A nanobody against a DinB-like domain-containing protein

The target is a DinB-like domain-containing protein from the Bacteroidota/Chlorobiota group: MNQSSINIEARTVLIQLIDSINQLTYDEYTQKIGLLSNATIGEHTRHIIELFQQLLVGYESKNINYDKRKRDIHIQENVDFAIECIANVIQNLEKDNKTLYLTTLYNNQDIITITNYHRELMYNIEHCIHHQAIIKIAFLYFEKTNIDENFGVAKSTIEYREQGIQ

The starting nanobody, numbered sequentially along its chain, is: QVQLVESGGGLVQAGGSLRLSCAASGFTKNIDSMHWYRQAPGKEREWVAAIFLVVDLTHYADSVKGRFTISRDNAKNTVYLQMNSLKPEDTAVYYCNVRKWINPIEEEEYWGQGTQVTVSS

The two are predicted to dock like this:
Amino acid sequence: MNQSSINIEARTVLIQLIDSINQLTYDEYTQKIGLLSNATIGEHTRHIIELFQQLLVGYESKNINYDKRKRDIHIQENVDFAIECIANVIQNLEKDNKTLYLTTLYNNQDIITITNYHRELMYNIEHCIHHQAIIKIAFLYFEKTNIDENFGVAKSTIEYREQGIQ
Amino acid sequence: QVQLVESGGGLVQAGGSLRLSCAASGFTKNIDSMHWYRQAPGKEREWVAAIFLVVDLTHYADSVKGRFTISRDNAKNTVYLQMNSLKPEDTAVYYCNVRKWINPIEEEEYWGQGTQVTVSS
């Protein structure tokens, strides 16, 4: 596994996210949807963005804590600001792989896991795809069909399909 | 040293067109995005359109979609707002805004002085 392959995948899923939300009106982005347990597309988008942001913020200090994300309402309410944030994440993806320390709060106990930048970037890609799959359900609700067929589909599933079609 | 200079405002009849320009200077690093905002009398400033330079994408407020087009000239570090089918509701001071991230979660904003657009019925 090399650095450019992971960065390409991260950019791909983030561009797919941009393309999906760029077509939404304010009402569509912020509407609570029952099938999403009354969440909005904006809330799922914010969650994706803020995990990437926490990785990038913690890179220099080597200390990552995804539970410290800001939960910035401006990201979840404004498509333009969401796109701004995603573009910034994309611009900052190219970093050397290095050891990081991940803190996770579990039952009021901090658990520290040794990890690295590439592993955390892979986690963020998988997390993004998870939320994209949920966002895809919202697109069906709005009867929107202009999304990539691979939106919200795991990379391993895409590769299996391409082998099966051949 | 950072300067944003808007131009192209004026008085126009409803249904007409105007083209606004924003020239950006004094930036030592790449600009991340350029935006237009507007503020009508007695109202809060509202976002109108953006061009996101990193991803080469444009986005528009619902109220201006199909009527306004944002574009840029990188050689002159200038952004434009082409405003067609203007309505009296478009009357406002239009501000150029440039954004530049200083770290993954903080950005700096730069504002121009504004240019008046008045749409008469």
């Amino acid at each position: 596994m090399n650095q450019s392959s992971i960065n390409i995948e991260a950019r791909t899923v983030l561009i797919q996210l941009i393309d999906s939300i760029n077509q939404l009106t304010y009402d569509e982005y912020t509407q609570k949807i029952g099938l999403l347990s009354n969440a909005t597309i904006g809330e799922h988008t914010r969650h994706i963005i803020e995990l990437f942001q926490q990785l990038l913020v913690g890179y220099e200090s080597k200390n990552i804590n995804y539970d410290k994300r800001k939960r910035d309402i401006h990201i979840q309410e404004n498509v333009d600001f969401a796109i701004e944030c995603i573009a910034n994440v994309i611009q900052n993806l190219e970093k050397d792989n290095k050891t990081l320390y991940l803190t996770t709060l579990y039952n009021n106990q901090d658990i520290i896991t040794i990890t690295n930048y590439h592993r955390e970037l892979m986690y963020n890609i998988e997390h993004c795809i998870h939320h994209q799959a949920i966002i895809k359900i919202a697109f069906l609700y709005f009867e929107k069909t202009n999304i990539d067929e691979n939106f919200g589909v795991a990379k391993s599933t895409i590769e299996y399909r391409e082998q099966g079609i051949q | 040293q950072v300067q944003l200079v808007e131009s192209g405002g004026g008085l126009v009849q409803a249904g007409g067109s105007l083209r606004l320009s924003c020239a950006a200077s004094g930036f030592t690093k790449n600009i991340d995005s350029m935006h237009w905002y507007r503020q009508a009398p007695g109202k809060e400033r509202e976002w109108v359109a953006a061009i996101f330079l990193v991803v080469d994408l444009t986005h528009y407020a619902d109220s201006v979609k199909g009527r306004f087009t944002i574009s840029r000239d990188n050689a002159k570090n200038t952004v434009y707002l082409q405003m067609n089918s203007l309505k009296p509701e478009d009357t406002a001071v239009y501000y150029c805004n440039v954004r530049k991230w200083i770290n993954p979660i903080e950005e700096e904003e730069y504002w121009g002085q504004g240019t008046q657009v008045t749409v008469s019925s």

All structures and binding outcomes described here are computed predictions, not measurements.

The first mutant has serine in place of Val54 in CDR2 and alanine in place of Arg99 in CDR3. The pair greatly weakens the predicted interaction relative to the starting design, which remains the baseline. Val54 rests against target Ala87 and Gln91, and Arg99 against target Glu84. The smaller side chains may forfeit these contacts, but the mutant cannot be placed reliably on the target.

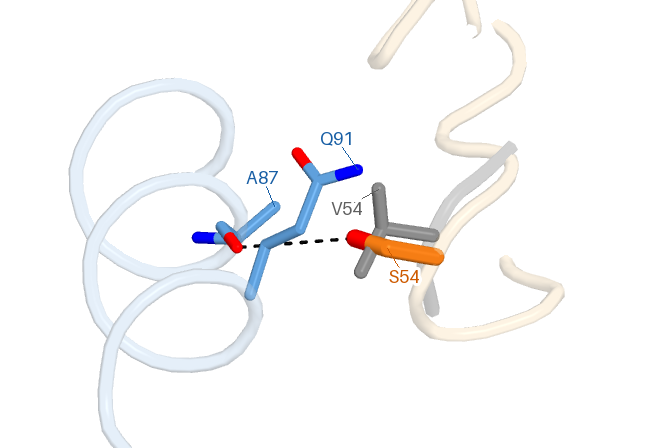
Serine in place of Val54, near target Ala87 and Gln91, with the old side chain gray, the new one orange and target residues blue. The close-ups each come from a single predicted structure, whose polar contacts are dashed; the text follows the consensus of the predictions, so the two can differ.

With threonine in place of Leu57 in CDR2 and serine in place of Asn103 in CDR3, predicted binding deteriorates sharply. In the baseline, Leu57 lies against target Asn22, while Asn103 only grazes target Asn88. No dependable model of the mutant complex emerges, so the cause stays open.

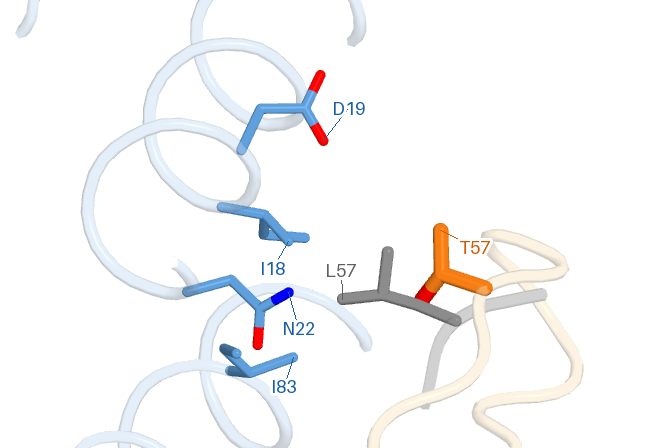
Threonine in place of Leu57, near target Ile18, Asp19, Asn22 and Ile83.

Next come asparagine in place of Asp32 in CDR1 and threonine in place of Ile105 in CDR3: modelled binding worsens. Asn32 gains contact with target Asn88, but Thr105 keeps only target Gln53, losing the nonpolar target Val57 that isoleucine reaches. Binder Trp47 and His59 also lose packing, which new hydrogen bonds elsewhere apparently fail to offset.

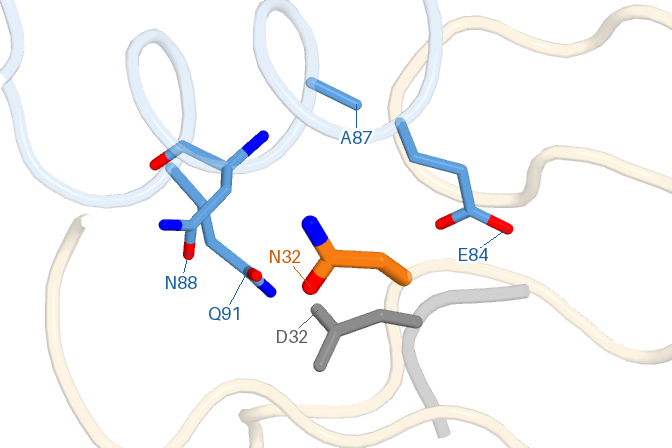
Asparagine in place of Asp32, near target Glu84, Ala87, Asn88 and Gln91.

The binder bearing threonine in place of Ile102 and serine in place of Asn103, both in CDR3, is predicted to stick better than the baseline. Position 103 goes from grazing target Asn88 to forming a backbone hydrogen bond with it, while position 102 has no steady contact before or after. The loop may settle more favorably, though neither replacement can be credited alone. Both are carried forward.

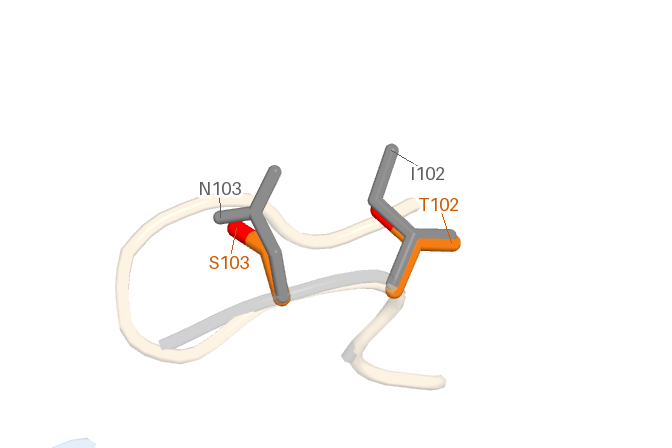
Serine in place of Asn103 and threonine in place of Ile102, with no target residue close enough to draw.

For predicted binding, phenylalanine in place of both His59 in CDR2 and Trp101 in CDR3 is highly detrimental. His59 hydrogen-bonds to target Asn22, and Trp101 to target Glu84. Phenylalanine preserves much of the packing but has no ring nitrogen to make those bonds, a likely source of the loss. Framework Asp62 also parts from target Thr25 and Tyr26.

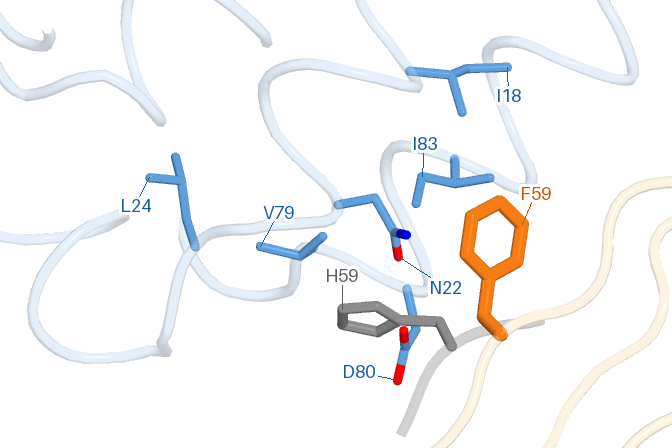
Phenylalanine in place of His59, near target Ile18, Asn22, Val79, Asp80 and Ile83.

The thing to know about valine in place of Leu57, together with tyrosine in place of Glu107 in CDR3, is that they strengthen the predicted interaction. Binder Val57 keeps contact with target Ile18 while giving up Asn22. Glu107 sits near the similarly negative target Glu84, whereas tyrosine is neutral and lies against target Phe81. Trading repulsion for aromatic contact plausibly helps, although the replacements are not tested separately. Both enter the baseline.

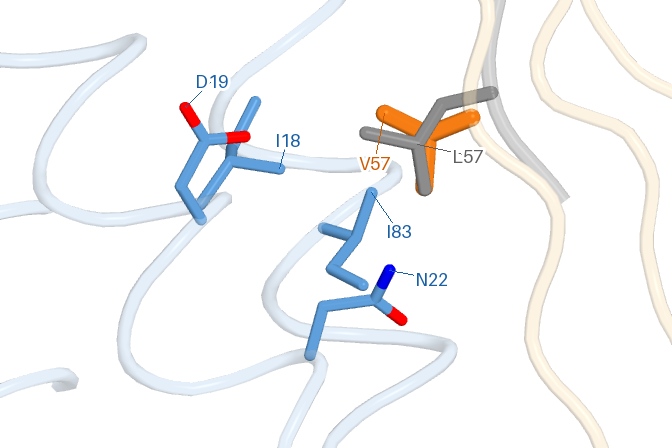
Valine in place of Leu57, near target Ile18, Asp19, Asn22 and Ile83.

Computed binding deteriorates with valine in place of Phe52 and histidine in place of Thr58, both in CDR2. The phenyl ring spans target Asp80, Ile83 and Glu84, a surface the shorter valine scarcely reaches. Position 58 also loses its backbone hydrogen bond to target Asn22, so either replacement could contribute.

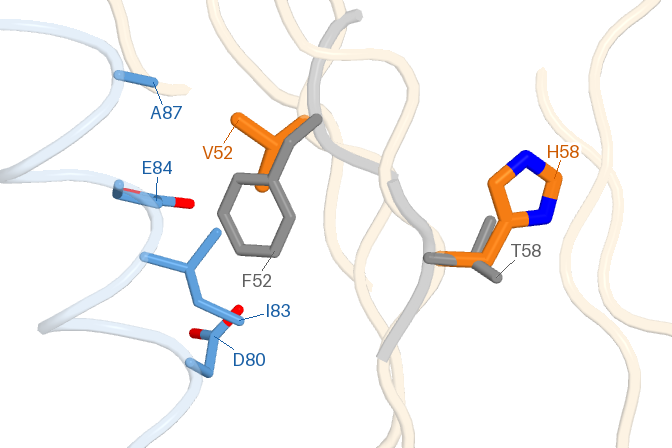
Valine in place of Phe52 and histidine in place of Thr58, with target Asp80, Ile83, Glu84 and Ala87.

Here the replacements are tyrosine in place of His35 in CDR1 and tryptophan in place of Ser103: predicted binding worsens. Tyr35 retains the hydrogen bond to target Glu84 and adds packing there and at Asp80. Trp103 reaches target Val57 but loses the backbone bond to Asn88. The extra bulk may disturb the fit despite the new contacts.

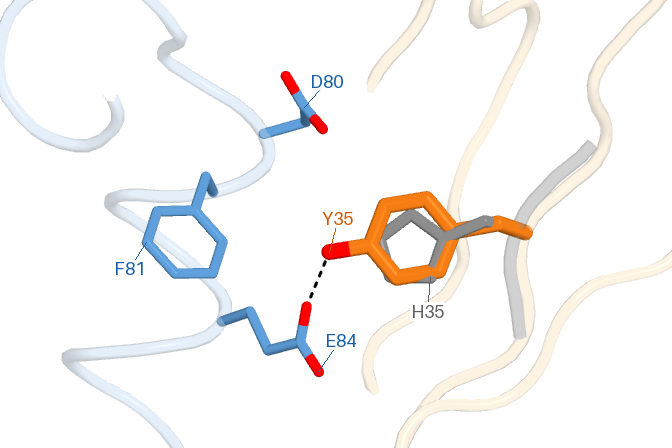
Tyrosine in place of His35, near target Asp80, Phe81 and Glu84.

The mutant with leucine in place of Phe52 and asparagine in place of Ser103 is expected to hold the target far less well than the baseline. Asn103 keeps the backbone bond to target Asn88. Leu52 retains target Ile83 and Glu84 but loses Asp80, and binder Val55 loses target Ile15. This points toward the missing ring, though the contacts hardly explain so large a drop.

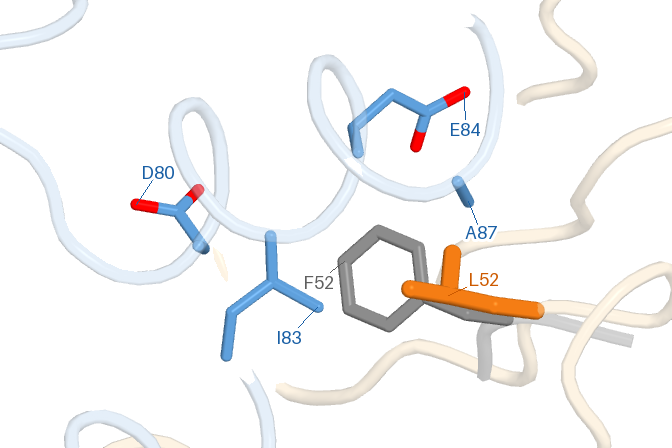
Leucine in place of Phe52, near target Asp80, Ile83, Glu84 and Ala87.

As far as modelled binding goes, leucine in place of both Phe52 and Val55 in CDR2 is detrimental. Leu52 again misses target Asp80. Leu55, although larger than valine, keeps only target Ala87 and loses Ile15 and Ile18. Shape appears to matter on this patch as well as hydrophobicity.

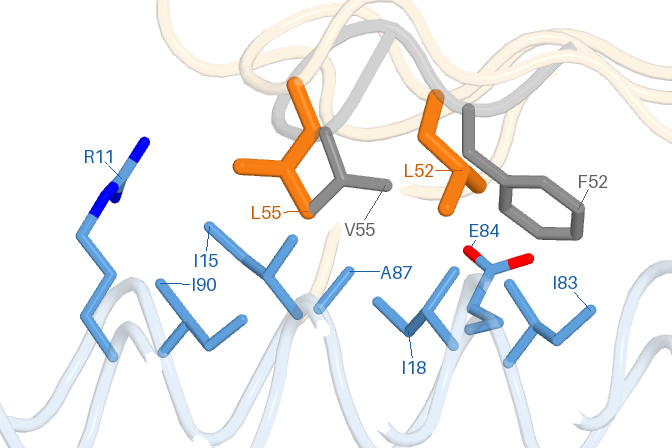
Leucine in place of Val55 and Phe52, with target residues including Ile15, Ile18, Ile83, Glu84 and Ala87.

Asparagine in place of Asp32, now paired with valine in place of Lys100 in CDR3, strengthens the predicted interaction. Either residue at 32 hydrogen-bonds to target Gln91, and neither at 100 makes steady contact. Binder Val54 regains target Ala87 while binder Arg99 loses target Phe81, so the contacts offer no clear explanation. Both replacements join the baseline.

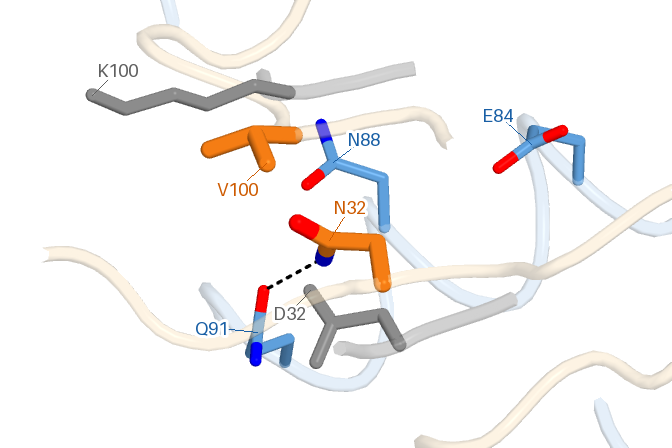
Asparagine in place of Asp32 and valine in place of Lys100, with target Glu84, Asn88 and Gln91.

With isoleucine in place of Thr58 and asparagine in place of Ser103, predicted binding remains comparable. The positions keep their respective hydrogen bonds to target Asn22 and Asn88. Both bonds use the binder's backbone, which probably explains the tolerance. The baseline is unchanged.

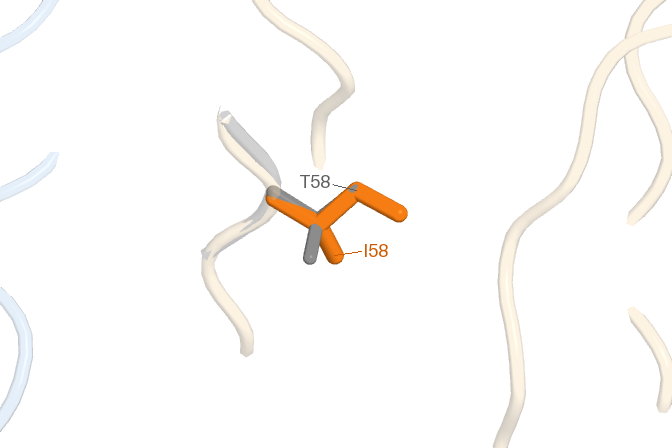
Isoleucine in place of Thr58, with no target residue close enough to draw.

Another mutant carries histidine in place of Ser33 in CDR1 and glutamine in place of Tyr107: computed binding worsens. His33 preserves serine's hydrogen bond to target Glu84, and Gln107 adds one, but binder Trp101 loses its own. Positions 101 and 107 also both lose target Phe81, suggesting that a new polar contact is a poor exchange for aromatic packing here.

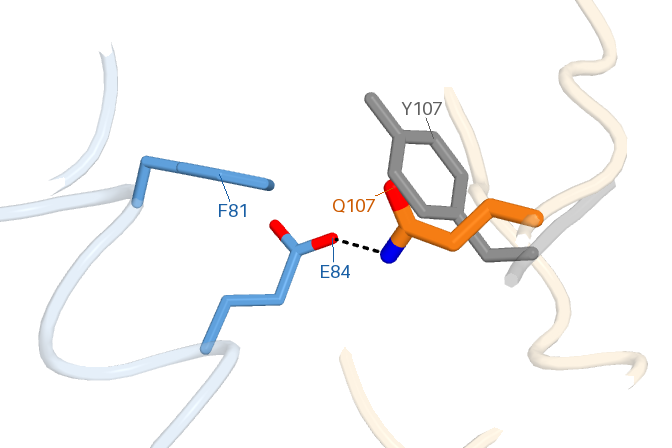
Glutamine in place of Tyr107, near target Phe81 and Glu84.

The binder bearing asparagine in place of Thr58 and glycine in place of Ser103 is predicted to stick about as well as the baseline, which is retained. The backbone bonds to target Asn22 and Asn88 persist. Since glycine suffices, the serine side chain at 103 seems dispensable.

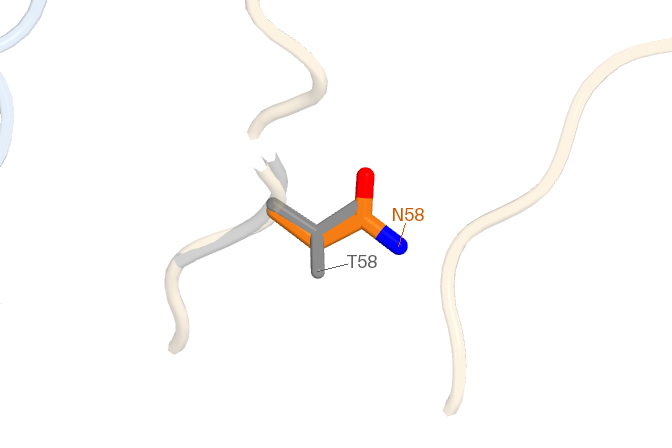
Asparagine in place of Thr58, with no target residue close enough to draw.

In terms of predicted binding, threonine in place of Phe52 with proline in place of Tyr107 is strongly detrimental. Pro107 still meets target Phe81, but Thr52 only brushes the helix that phenylalanine covers. Binder Ser103 also loses its bond to target Asn88, perhaps because proline constrains CDR3.

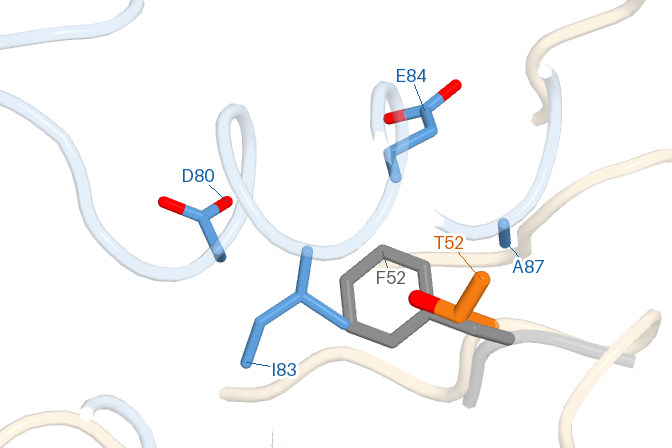
Threonine in place of Phe52, near target Asp80, Ile83, Glu84 and Ala87.

The best design combines Asn32, Val57, Val100, Thr102, Ser103 and Tyr107. Its interface is modelled with confidence, and its predicted binding is far better than that of the starting nanobody. Its sequence is: QVQLVESGGGLVQAGGSLRLSCAASGFTKNINSMHWYRQAPGKEREWVAAIFLVVDVTHYADSVKGRFTISRDNAKNTVYLQMNSLKPEDTAVYYCNVRVWTSPIEYEEYWGQGTQVTVSS

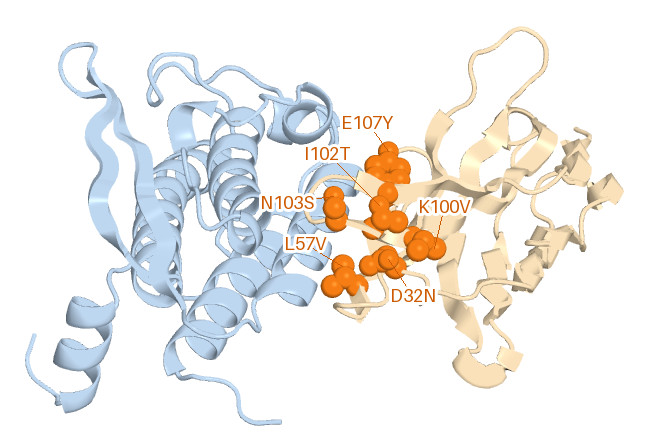
The final complex, with the target pale blue, the binder pale orange and side chains that differ from the start as orange spheres.

The predictions favor a binder that surrounds target Glu84 with hydrogen bonds from Ser33, His35 and Trp101 and a salt bridge from Arg99, with neutral, aromatic Tyr107 beside target Phe81. They favor a ring at 52, as in Phe52 across target Asp80, Ile83 and Glu84, and a hydrogen-bonding ring, His59, at target Asn22. Compact valines at 54, 55 and 57 cover the patch of target Ile15, Ile18 and Ala87, while Pro104 and Ile105 provide nonpolar contact around target Leu56 and Val57.

Binder positions 58 and 103 accept several side chains, provided their backbone bonds to target Asn22 and Asn88 survive. The predictions argue against shrinking Phe52, enlarging Val55, removing the ring nitrogens at 59 and 101, adding bulk at 35 and 103, and placing negative charge near target Glu84. Because every mutant carries two replacements, each preference for a single position remains an inference.